Antibody substitutions at an arginine-rich site on a DUF3489 domain-containing protein

An arginine on one helix of the target, a DUF3489 domain-containing protein from Alphaproteobacteria, is surrounded by heavy-chain residues of the starting antibody Fv. More arginines line a second helix, and loops with acidic and nonpolar side chains complete the site. All structures and binding effects described here come from computational prediction, and none has been measured.

Target sequence: MAKEPIVSALIKERRNVLARLRDHEAIVCDLKTTLSHMVATLFHLGYYPDGADAQKKPMAAGLFYQGELPRIILTLMRKNPDGLALRTIVEMVCQQKGWETDDTRFNRELRLKISRTLDRQRLKGVVEGVGNEPVGVWRIAPC

Starting Fv: VH: EVQLVESGGGLVKPGGSLRLSCAASGYTLEFQKIHWVRQAPGKGLEWIGYIKYNTEKTHYNEKFKTRFTISVDKAKNSAYLQMNSLRAEDTAVYYCTRDHDNVWSIAYWGQGTLVTVSS VL: DIQMTQSPSSLSASVGDRVTITCRASEDVDDLLAWYQQKPGKVPKLLIYDATSLLTGVPSRFSGTGSGTDYTLTISSLQPEDVATYFCQQEVSPPFTFGQGTKLEIK

The predicted pose of the binder on its target:
Amino acid sequence: MAKEPIVSALIKERRNVLARLRDHEAIVCDLKTTLSHMVATLFHLGYYPDGADAQKKPMAAGLFYQGELPRIILTLMRKNPDGLALRTIVEMVCQQKGWETDDTRFNRELRLKISRTLDRQRLKGVVEGVGNEPVGVWRIAPC
Amino acid sequence: EVQLVESGGGLVKPGGSLRLSCAASGYTLEFQKIHWVRQAPGKGLEWIGYIKYNTEKTHYNEKFKTRFTISVDKAKNSAYLQMNSLRAEDTAVYYCTRDHDNVWSIAYWGQGTLVTVSS
Amino acid sequence: DIQMTQSPSSLSASVGDRVTITCRASEDVDDLLAWYQQKPGKVPKLLIYDATSLLTGVPSRFSGTGSGTDYTLTISSLQPEDVATYFCQQEVSPPFTFGQGTKLEIK
């Protein structure tokens, strides 16, 4: 039974749209990778990109400008593609900020903030939790 | 698999000195704290101090600060406890320990090395 | 220095019993408290961190509660393999002092 001309056209167009979708998904992954590198470079130069990370100074109750912590974490994780344990991420954040890690109250607070940030980035598909201890190692999600 | 192995324990006279070694294997020690903890026979646990492996910054229980020194040798992936002016009350099993990979609680313990201070 | 006082010093209980061990700090330790198990002839093993958080691989019959200066380790149904000495440790400020220990035995 021959297909209706309009049905054949729709099947062909559906295949074309799916192929373009896959191509655009690959481009989005590449752009996300490029953007993470650019954000990391700006952080090394002492600049915070526009948006949530562009806050001029930390909030009085918070340790970070809005958006600052996610950008620091992603910069660290891109430099360490095999992944980082949560404690190591905390230590590296402190190293970048020039903070001491001798105060266990401070370390716990920072661990909780960083863990919550990582959970949000996982929900966005930016990072994944992996490891021998469940959710003990974090890395950039595959792209 | 993480392993910590202490060595260098033994018999020493009062006033003597002894250096304990802690060899680590199966992981990188970057950003780790290496703690020394001791346990007198049949007694409880006593925290001596720690060293941060990457910065070599130390913290001591004031009880030991003048007699004990904690150090690291990064080339050997090892930590050390130098004990001077030893007394009979320093007789104990000495443990090399480190924190959990995700939190600041001691989670990995070596097997311990016995130090006996006796005439 | 923050002094950690455990009670009781020793305890004997039957298999299946609910066991409670307490730890009192001389000042507020802000839930920065760990519990350790040391079986006879063995090294200590971390059970609980941050007062209430159970380490992966530790049986669910173990739990920690408390705040401020008063903390409790509970074993909901004692098992034969739980024979050990239990220690609390404050982790808020150096020296990171341990409690004197609680020796747990089976009747």
């Amino acid at each position: 039974m021959a297909k209706e001309p309009i049905v054949s056209a729709l099947i062909k167009e559906r295949r074309n749209v799916l192929a373009r979708l896959r191509d655009h998904e690959a481009i989005v992954c590449d752009l996300k990778t490029t953007l993470s590198h650019m954000v990391a470079t700006l952080f090394h130069l002492g600049y915070y990109p526009d948006g949530a990370d562009a806050q001029k100074k930390p909030m009085a109750a918070g340790l970070f400008y809005q958006g600052e912590l996610p950008r620091i974490i992603l910069t660290l994780m891109r430099k360490n593609p095999d992944g980082l344990a949560l404690r190591t991420i905390v230590e590296m954040v402190c190293q970048q900020k020039g903070w001491e890690t001798d105060d266990t109250r401070f370390n716990r607070e920072l661990r909780l903030k960083i863990s919550r940030t990582l959970d949000r980035q996982r929900l966005k598909g930016v990072v994944e939790g992996v490891g021998n201890e469940p959710v003990g190692v974090w890395r950039i999600a595959p792209c | 698999e993480v392993q910590l192995v202490e060595s260098g324990g033994g018999l020493v006279k009062p006033g003597g000195s002894l250096r304990l070694s802690c060899a680590a294997s199966g992981y990188t020690l970057e950003f780790q704290k290496i703690h020394w903890v001791r346990q007198a026979p049949g007694k409880g646990l006593e925290w001596i101090g720690y060293i941060k492996y990457n910065t070599e910054k130390t913290h001591y229980n004031e009880k030991f600060k003048t007699r004990f020194t904690i150090s690291v040798d990064k080339a050997k992936n090892s930590a050390y406890l130098q004990m001077n002016s030893l007394r009979a009350e320093d007789t104990a099993v000495y443990y090399c320990t480190r924190d959990h990979d995700n939190v600041w609680s001691i989670a990995y313990w070596g097997q311990g090395t016995l130090v006996t201070v006796s005439s | 220095d923050i002094q950690m006082t455990q009670s009781p010093s020793s305890l004997s209980a039957s298999v299946g019993d609910r066991v409670t061990i307490t730890c009192r700090a001389s000042e507020d330790v802000d839930d920065l408290l760990a519990w350790y198990q040391q079986k006879p002839g063995k090294v200590p093993k971390l059970l609980i961190y941050d007062a209430t958080s159970l380490l992966t691989g530790v049986p669910s019959r173990f739990s920690g509660t408390g705040s401020g200066t008063d903390y409790t380790l509970t074993i909901s149904s004692l098992q034969p393999e739980d024979v050990a000495t239990y220690f609390c440790q404050q982790e808020v400020s150096p020296p990171f002092t341990f409690g004197q220990g609680t020796k747990l035995e089976i009747k």

The prefixes H: and L: mark the antibody's heavy and light chains, and residues without a prefix belong to the target. Numbering runs sequentially along each chain and follows no antibody convention.

The surrounded arginine is R87. At the start it forms a salt bridge with H:D99 and lies against H:W104, which also reaches V90, E91, N107 and R111. H:F31 covers T88, E91, M92 and Q95, while H:K52 and H:K57 pair with the acids E91, E100 and D102. On the second helix, L:D30 pairs with R105 and R108, and L:D50 with R111. Each design is made from, and compared with, the best one so far, called the parent.

Design 1. H:D99S with L:S53K is expected to hurt binding greatly. In CDR-H3, the salt bridge from position 99 to R87 becomes a hydrogen bond from a neutral serine. In CDR-L2, a serine with no lasting contact gives way to a lysine near R111. Both changes make the antibody more positive opposite arginines, a plausible cause of the decline, though their separate effects are unknown. The starting Fv remains the parent.

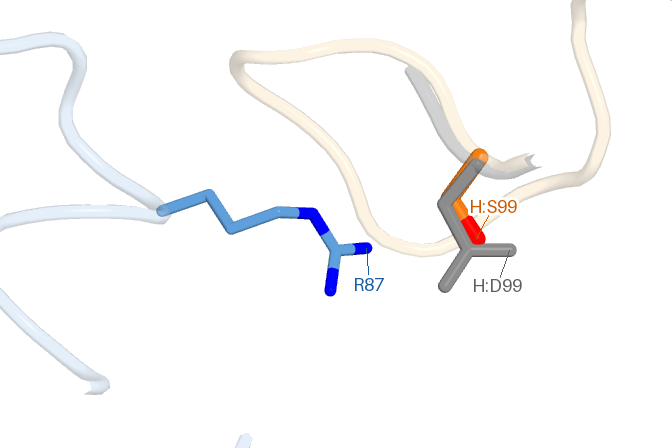
H:D99S beside R87, with the old binder laid onto the new pose, the old side chain in gray, the new one in orange and the target in blue. Dashes in these pictures mark polar contacts in a single prediction; the description keeps to bonds found in a majority of the models.

Design 2. Together, H:Q32Y, H:K33D and L:D31G are expected to help. The two CDR-H1 residues previously only grazed the target. Now the tyrosine rests against R87 and the aspartate forms a salt bridge with it, while L:G31 stays as marginal to R108 as its predecessor. Replacing a positive charge with a negative one beside an arginine is a likely benefit, but the gain belongs to the set. All three are carried forward.

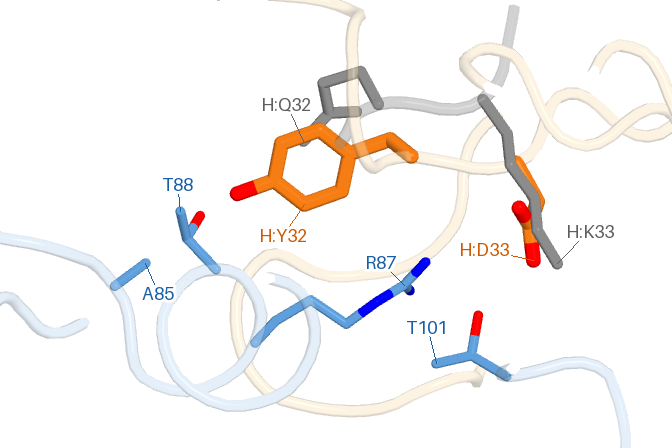
H:Q32Y and H:K33D with A85, R87, T88 and T101.

Design 3. A large loss is expected from H:H100D, H:V103F and L:L32N. The CDR-L1 leucine lay across T104, R105 and R108, whereas asparagine reaches only T104, and L:D30 loses its salt bridge to R105. In CDR-H3, position 100 remains peripheral and phenylalanine takes over the valine's contact with R111. A polar amide may be a poor cover for the aliphatic stems of the arginines. The parent is unchanged.

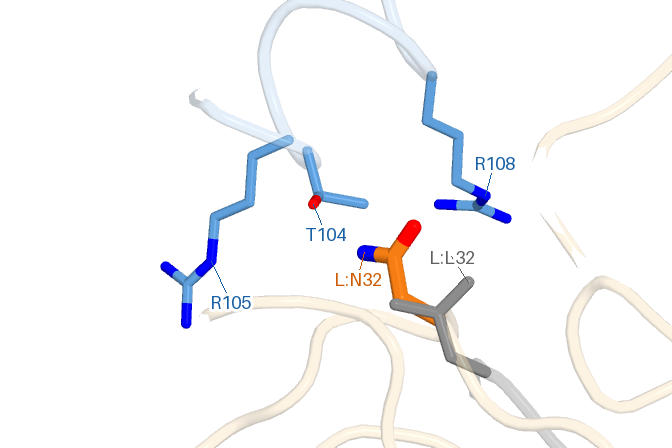
L:L32N with T104, R105 and R108.

Design 4. L:G31R and L:E91A are expected to hurt severely. Position 31 still only brushes R108, and position 91 in CDR-L3 keeps its hydrogen bond to T104, which uses the backbone. Elsewhere, H:K52 trades some contact with T101 for a salt bridge to E91. These contacts explain little, but adding a base and removing an acid near an arginine-rich helix may be electrostatically costly. Neither substitution is kept.

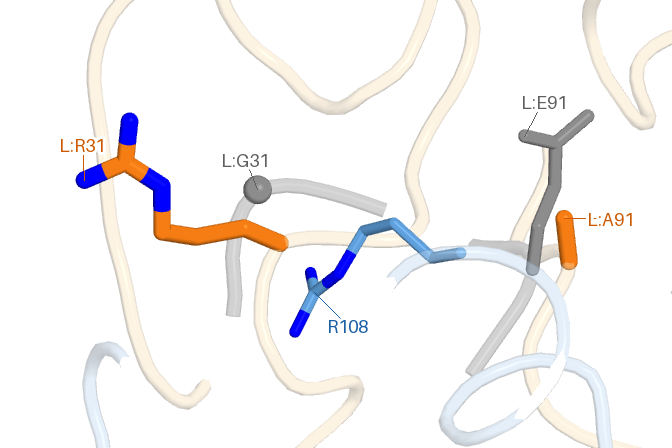
L:E91A and L:G31R with R108.

Design 5. The pair H:K52S and L:L55Y is expected to hurt badly, and the complex can no longer be modelled with confidence. In the parent, the CDR-H2 lysine lies along T101 and hydrogen-bonds to its side chain and backbone, while L:L55 has no persistent contact. Serine is probably too short to do the lysine's work, although the new tyrosine could also be disruptive. Design 2 remains the parent.

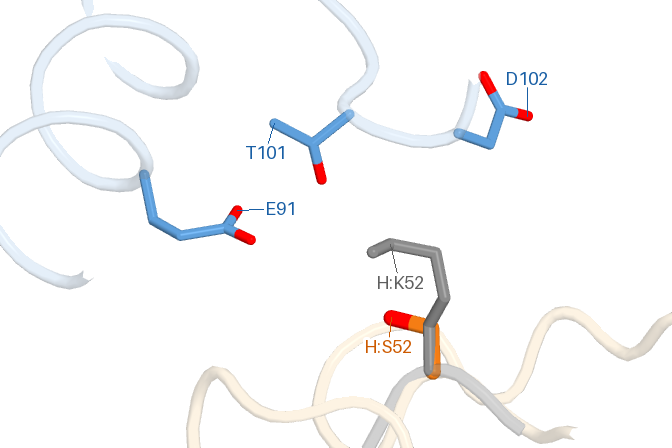
H:K52S with E91, T101 and D102, the variant laid onto the parent's pose.

Design 6. H:D101W with L:T56S is expected to make little difference. The tryptophan preserves the main-chain hydrogen bond between CDR-H3 and R87 and adds nonpolar contact with A85 and V135. In CDR-L2, serine loses the threonine's hydrogen bond to the E133 backbone. A gain and a loss may cancel, or both may be minor. The parent stays.

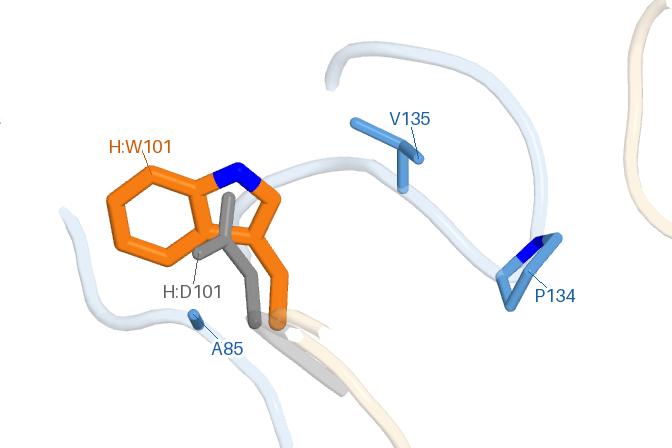
H:D101W with A85, P134 and V135.

Design 7. Combining H:D101N, L:G31D and L:D50Y is expected to hurt greatly, leaving no reliable model of the complex. Position 101 bonded to R87 through its backbone, and L:G31D merely restores a starting residue at the edge of R108. L:D50, however, formed a salt bridge with R111 that tyrosine cannot reproduce. That makes it the leading suspect, though it is not tested alone. The set is discarded.

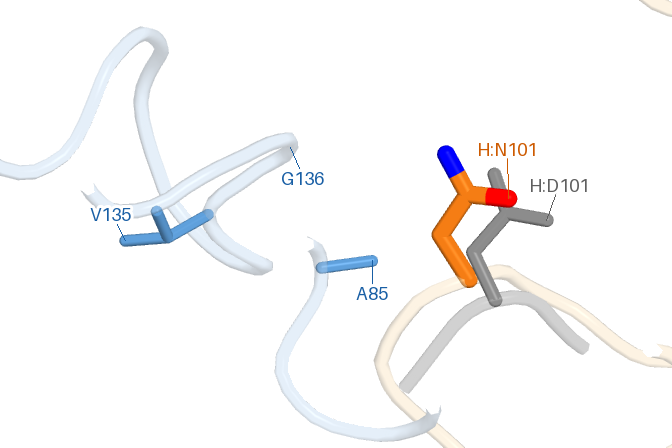
H:D101N with A85, V135 and G136.

Design 8. H:H100D and L:L32I are expected to hurt by a wide margin. The aspartate loses the histidine's faint contact with P134. Isoleucine meets the same residues as leucine, T104, R105 and R108, yet L:V92 loses its backbone hydrogen bond to T104 and L:F96 its contact there. Branching nearer the backbone may disturb the fit around T104. Because H:H100D also appears in design 3, it could instead account for both declines. The parent is retained.

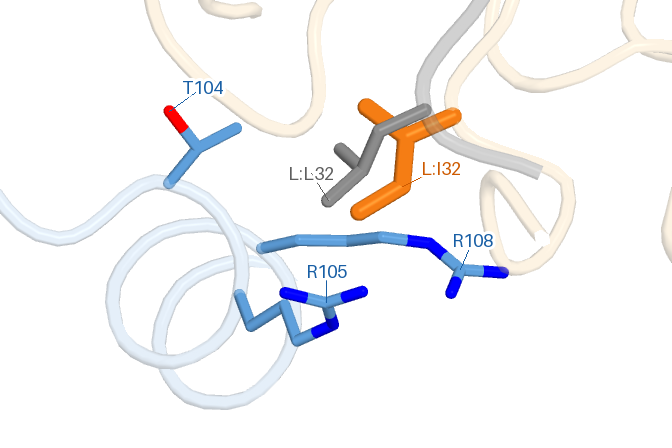
L:L32I with T104, R105 and R108.

Design 9. Although chemically conservative, L:L55I and L:E91D are expected to hurt. Position 55 stays clear of the target, position 91 retains its backbone bond to T104, and H:K52 gains a salt bridge to E91. The contacts do not explain the result. Since the charge is unchanged, side-chain length or shape may matter within the antibody itself. Neither is adopted.

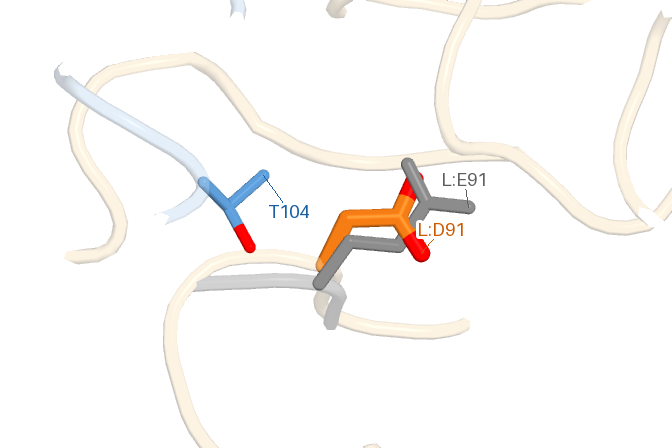
L:E91D with T104.

Design 10. H:V103I, L:D30E and L:L32H are expected to hurt considerably. Isoleucine keeps the contact with R111. The longer acid at L:30 retains the salt bridge to R105 but loses the one to R108. Histidine hydrogen-bonds to R108 while giving up R105, and L:F96 parts from T104. The original aspartate and leucine, each engaging both arginines, appear to fit this helix better. Design 2 is still the parent.

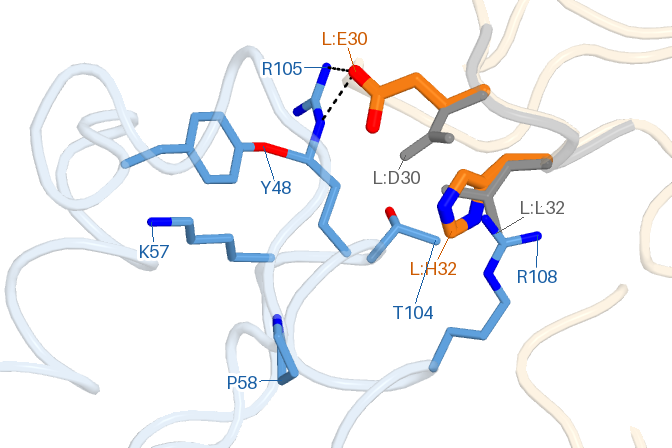
L:D30E and L:L32H with target residues including T104, R105 and R108.

Design 11. A steep loss is expected with H:K52A, H:H100Y and H:V103M, for which no trustworthy binding arrangement emerges. Alanine cannot make the lysine's hydrogen bonds to T101. The other substitutions replace residues that skimmed R87 and P134 or leaned on R111. The resemblance to design 5 suggests a need for the long, basic side chain at H:52, without isolating it. The parent stands.

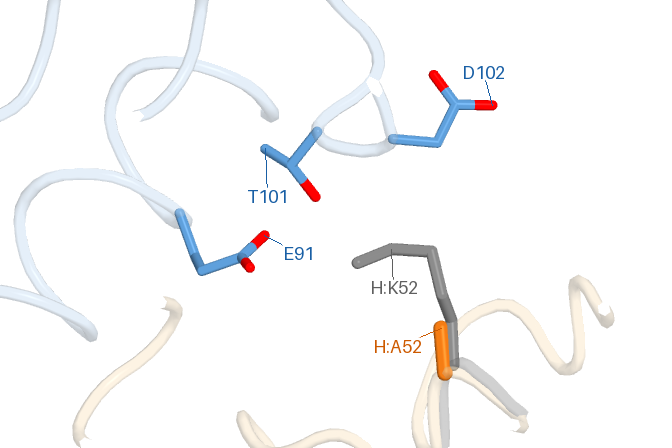
H:K52A with E91, T101 and D102, the variant laid onto the parent's pose.

Design 12. H:L29S, H:V103F and L:P94K are expected to help. Two previously unengaged positions acquire hydrogen bonds, H:S29 in CDR-H1 to T88 and L:K94 in CDR-L3 to the backbone of D102. The phenylalanine lies against R111, as aromatic rings often do with arginine, and H:W104 regains contact there. These gains apparently outweigh the lost contacts of H:F31 and H:Y32 with R87. H:V103F was also in design 3, so its own contribution is uncertain. This design becomes the parent.

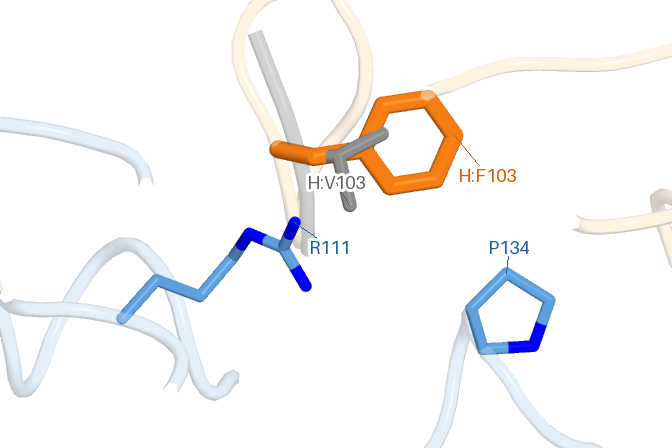
H:V103F with R111 and P134.

Design 13. The substitutions H:Y32D, H:N102Q and L:L32W are expected to hurt. Position 32 of the heavy chain remains marginal to R87. Glutamine in CDR-H3 loses the asparagine's hydrogen bond to the L86 backbone and bonds with W138 and R111 instead. Tryptophan leaves T104 and R105 for R108, E109 and L112. The whole antibody shifts, perhaps to accommodate the larger side chains, and CDR-H1 loses contacts with T88, E91 and M92. Design 12 remains the parent.

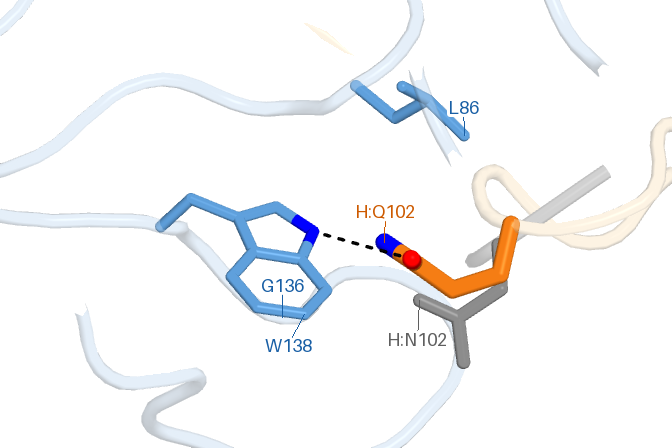
H:N102Q with L86, G136 and W138, the old binder laid onto the new pose.

Design 14. H:D101I, L:Y49S and L:F96N are likewise expected to hurt. Isoleucine meets A85, but the main-chain bond from position 101 to R87 disappears. The framework serine loses the tyrosine's light touch on R111 and P134, and asparagine abandons the phenylalanine's contact with T104. New hydrogen bonds from CDR-H3 evidently do not compensate. Removing two aromatic rings may weaken support for the loops, and the set is dropped.

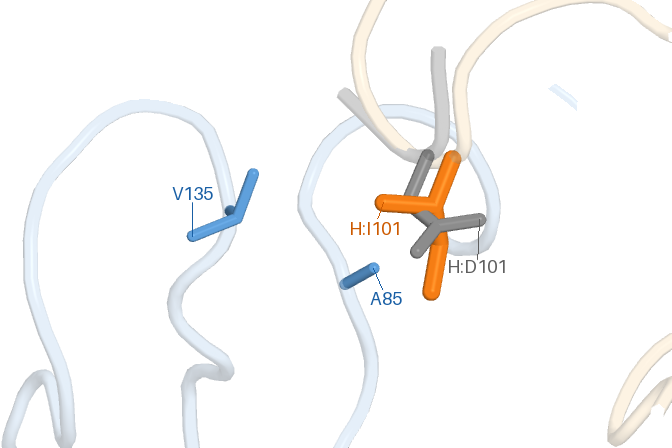
H:D101I with A85 and V135.

Design 15. H:S29G, H:N102G and L:L32F are expected to hurt greatly. The glycines remove the hydrogen bonds to T88 and the L86 backbone, and may make their loops more flexible. Phenylalanine preserves the leucine's partners, but H:W104 loses contact with E91 and T101. The missing polar anchors offer the simplest explanation, though the larger ring may contribute. The parent is kept.

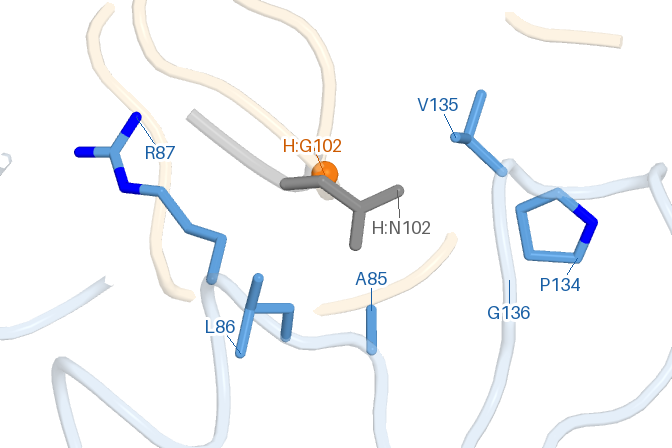
H:N102G with A85, L86, R87, P134, V135 and G136.

Design 16. H:D99S with H:A107Y is expected to help. Serine again exchanges the salt bridge to R87 for a hydrogen bond, while tyrosine reaches P134, which the CDR-H3 alanine did not engage. An aromatic face suits a proline ring. Unlike in design 1, H:D33 is present to pair with R87 and no lysine is added near R111, which may explain the different outcome. Both substitutions enter the new parent.

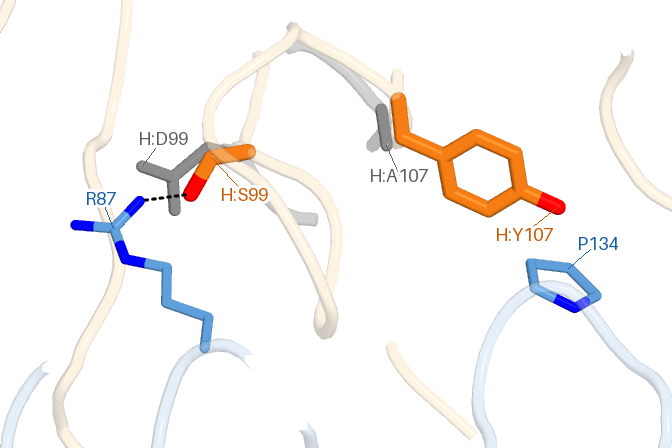
H:D99S and H:A107Y with R87 and P134.

Design 17. H:H100Q, H:N102S and H:Y108F, all in CDR-H3, are expected to hurt. Glutamine swaps the histidine's contact with P134 for a hydrogen bond to E133. Serine bonds to the backbone of V135 and lets go of L86, while position 108 stays off the target. H:K57 also loses its salt bridge to E100. The new hydrogen bonds seem to be poor replacements for the original contacts, and the parent is unchanged.

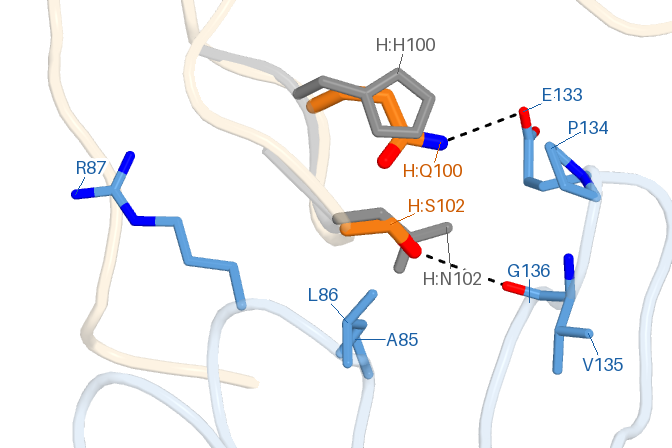
H:N102S and H:H100Q with L86, R87, E133, P134, V135 and neighboring residues.

The best overall is design 16, which has a confidently modelled interface and is predicted to bind far better than the starting Fv. It carries H:L29S, H:Q32Y, H:K33D, H:D99S, H:V103F, H:A107Y, L:D31G and L:P94K.

Final Fv: VH: EVQLVESGGGLVKPGGSLRLSCAASGYTSEFYDIHWVRQAPGKGLEWIGYIKYNTEKTHYNEKFKTRFTISVDKAKNSAYLQMNSLRAEDTAVYYCTRSHDNFWSIYYWGQGTLVTVSS VL: DIQMTQSPSSLSASVGDRVTITCRASEDVDGLLAWYQQKPGKVPKLLIYDATSLLTGVPSRFSGTGSGTDYTLTISSLQPEDVATYFCQQEVSKPFTFGQGTKLEIK

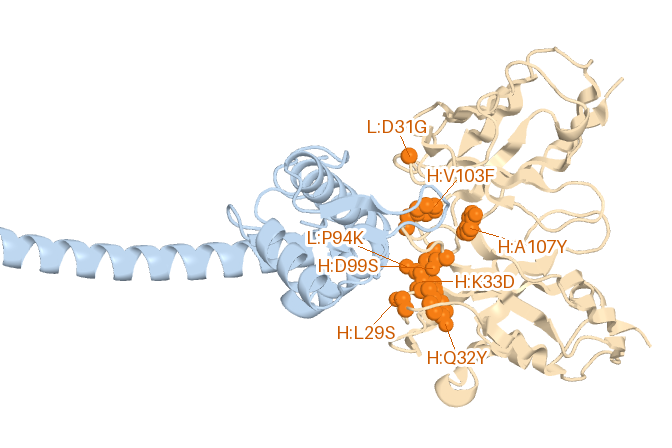
The final complex, with the target in pale blue, the antibody in pale orange and the side chains that differ from the start as orange spheres.

The predictions favor a binder that matches the site's charges locally, though the grouped substitutions make each positional preference an inference. R87 is best served by an acid at H:33, a hydrogen-bond partner at H:99 and the broad ring of H:W104. R105, R108 and R111 suit aspartates at L:30 and L:50, with leucine at L:32 and glutamate retained at L:91. The region of E91, E100, T101 and D102 suits lysines at H:52, H:57 and L:94. Rings at H:31, H:100, H:103, H:107 and L:96 cover exposed surface around M92, P134, R111 and T104, while H:S29 and H:N102 anchor T88 and the L86 backbone.

The predictions disfavor added positive charge near the arginine-rich helix, a short side chain at H:52 and loss of the acid at L:50. Every design that replaces L:L32, H:H100 or H:N102 is also expected to bind less well, even when the replacement is chemically similar or makes a new hydrogen bond.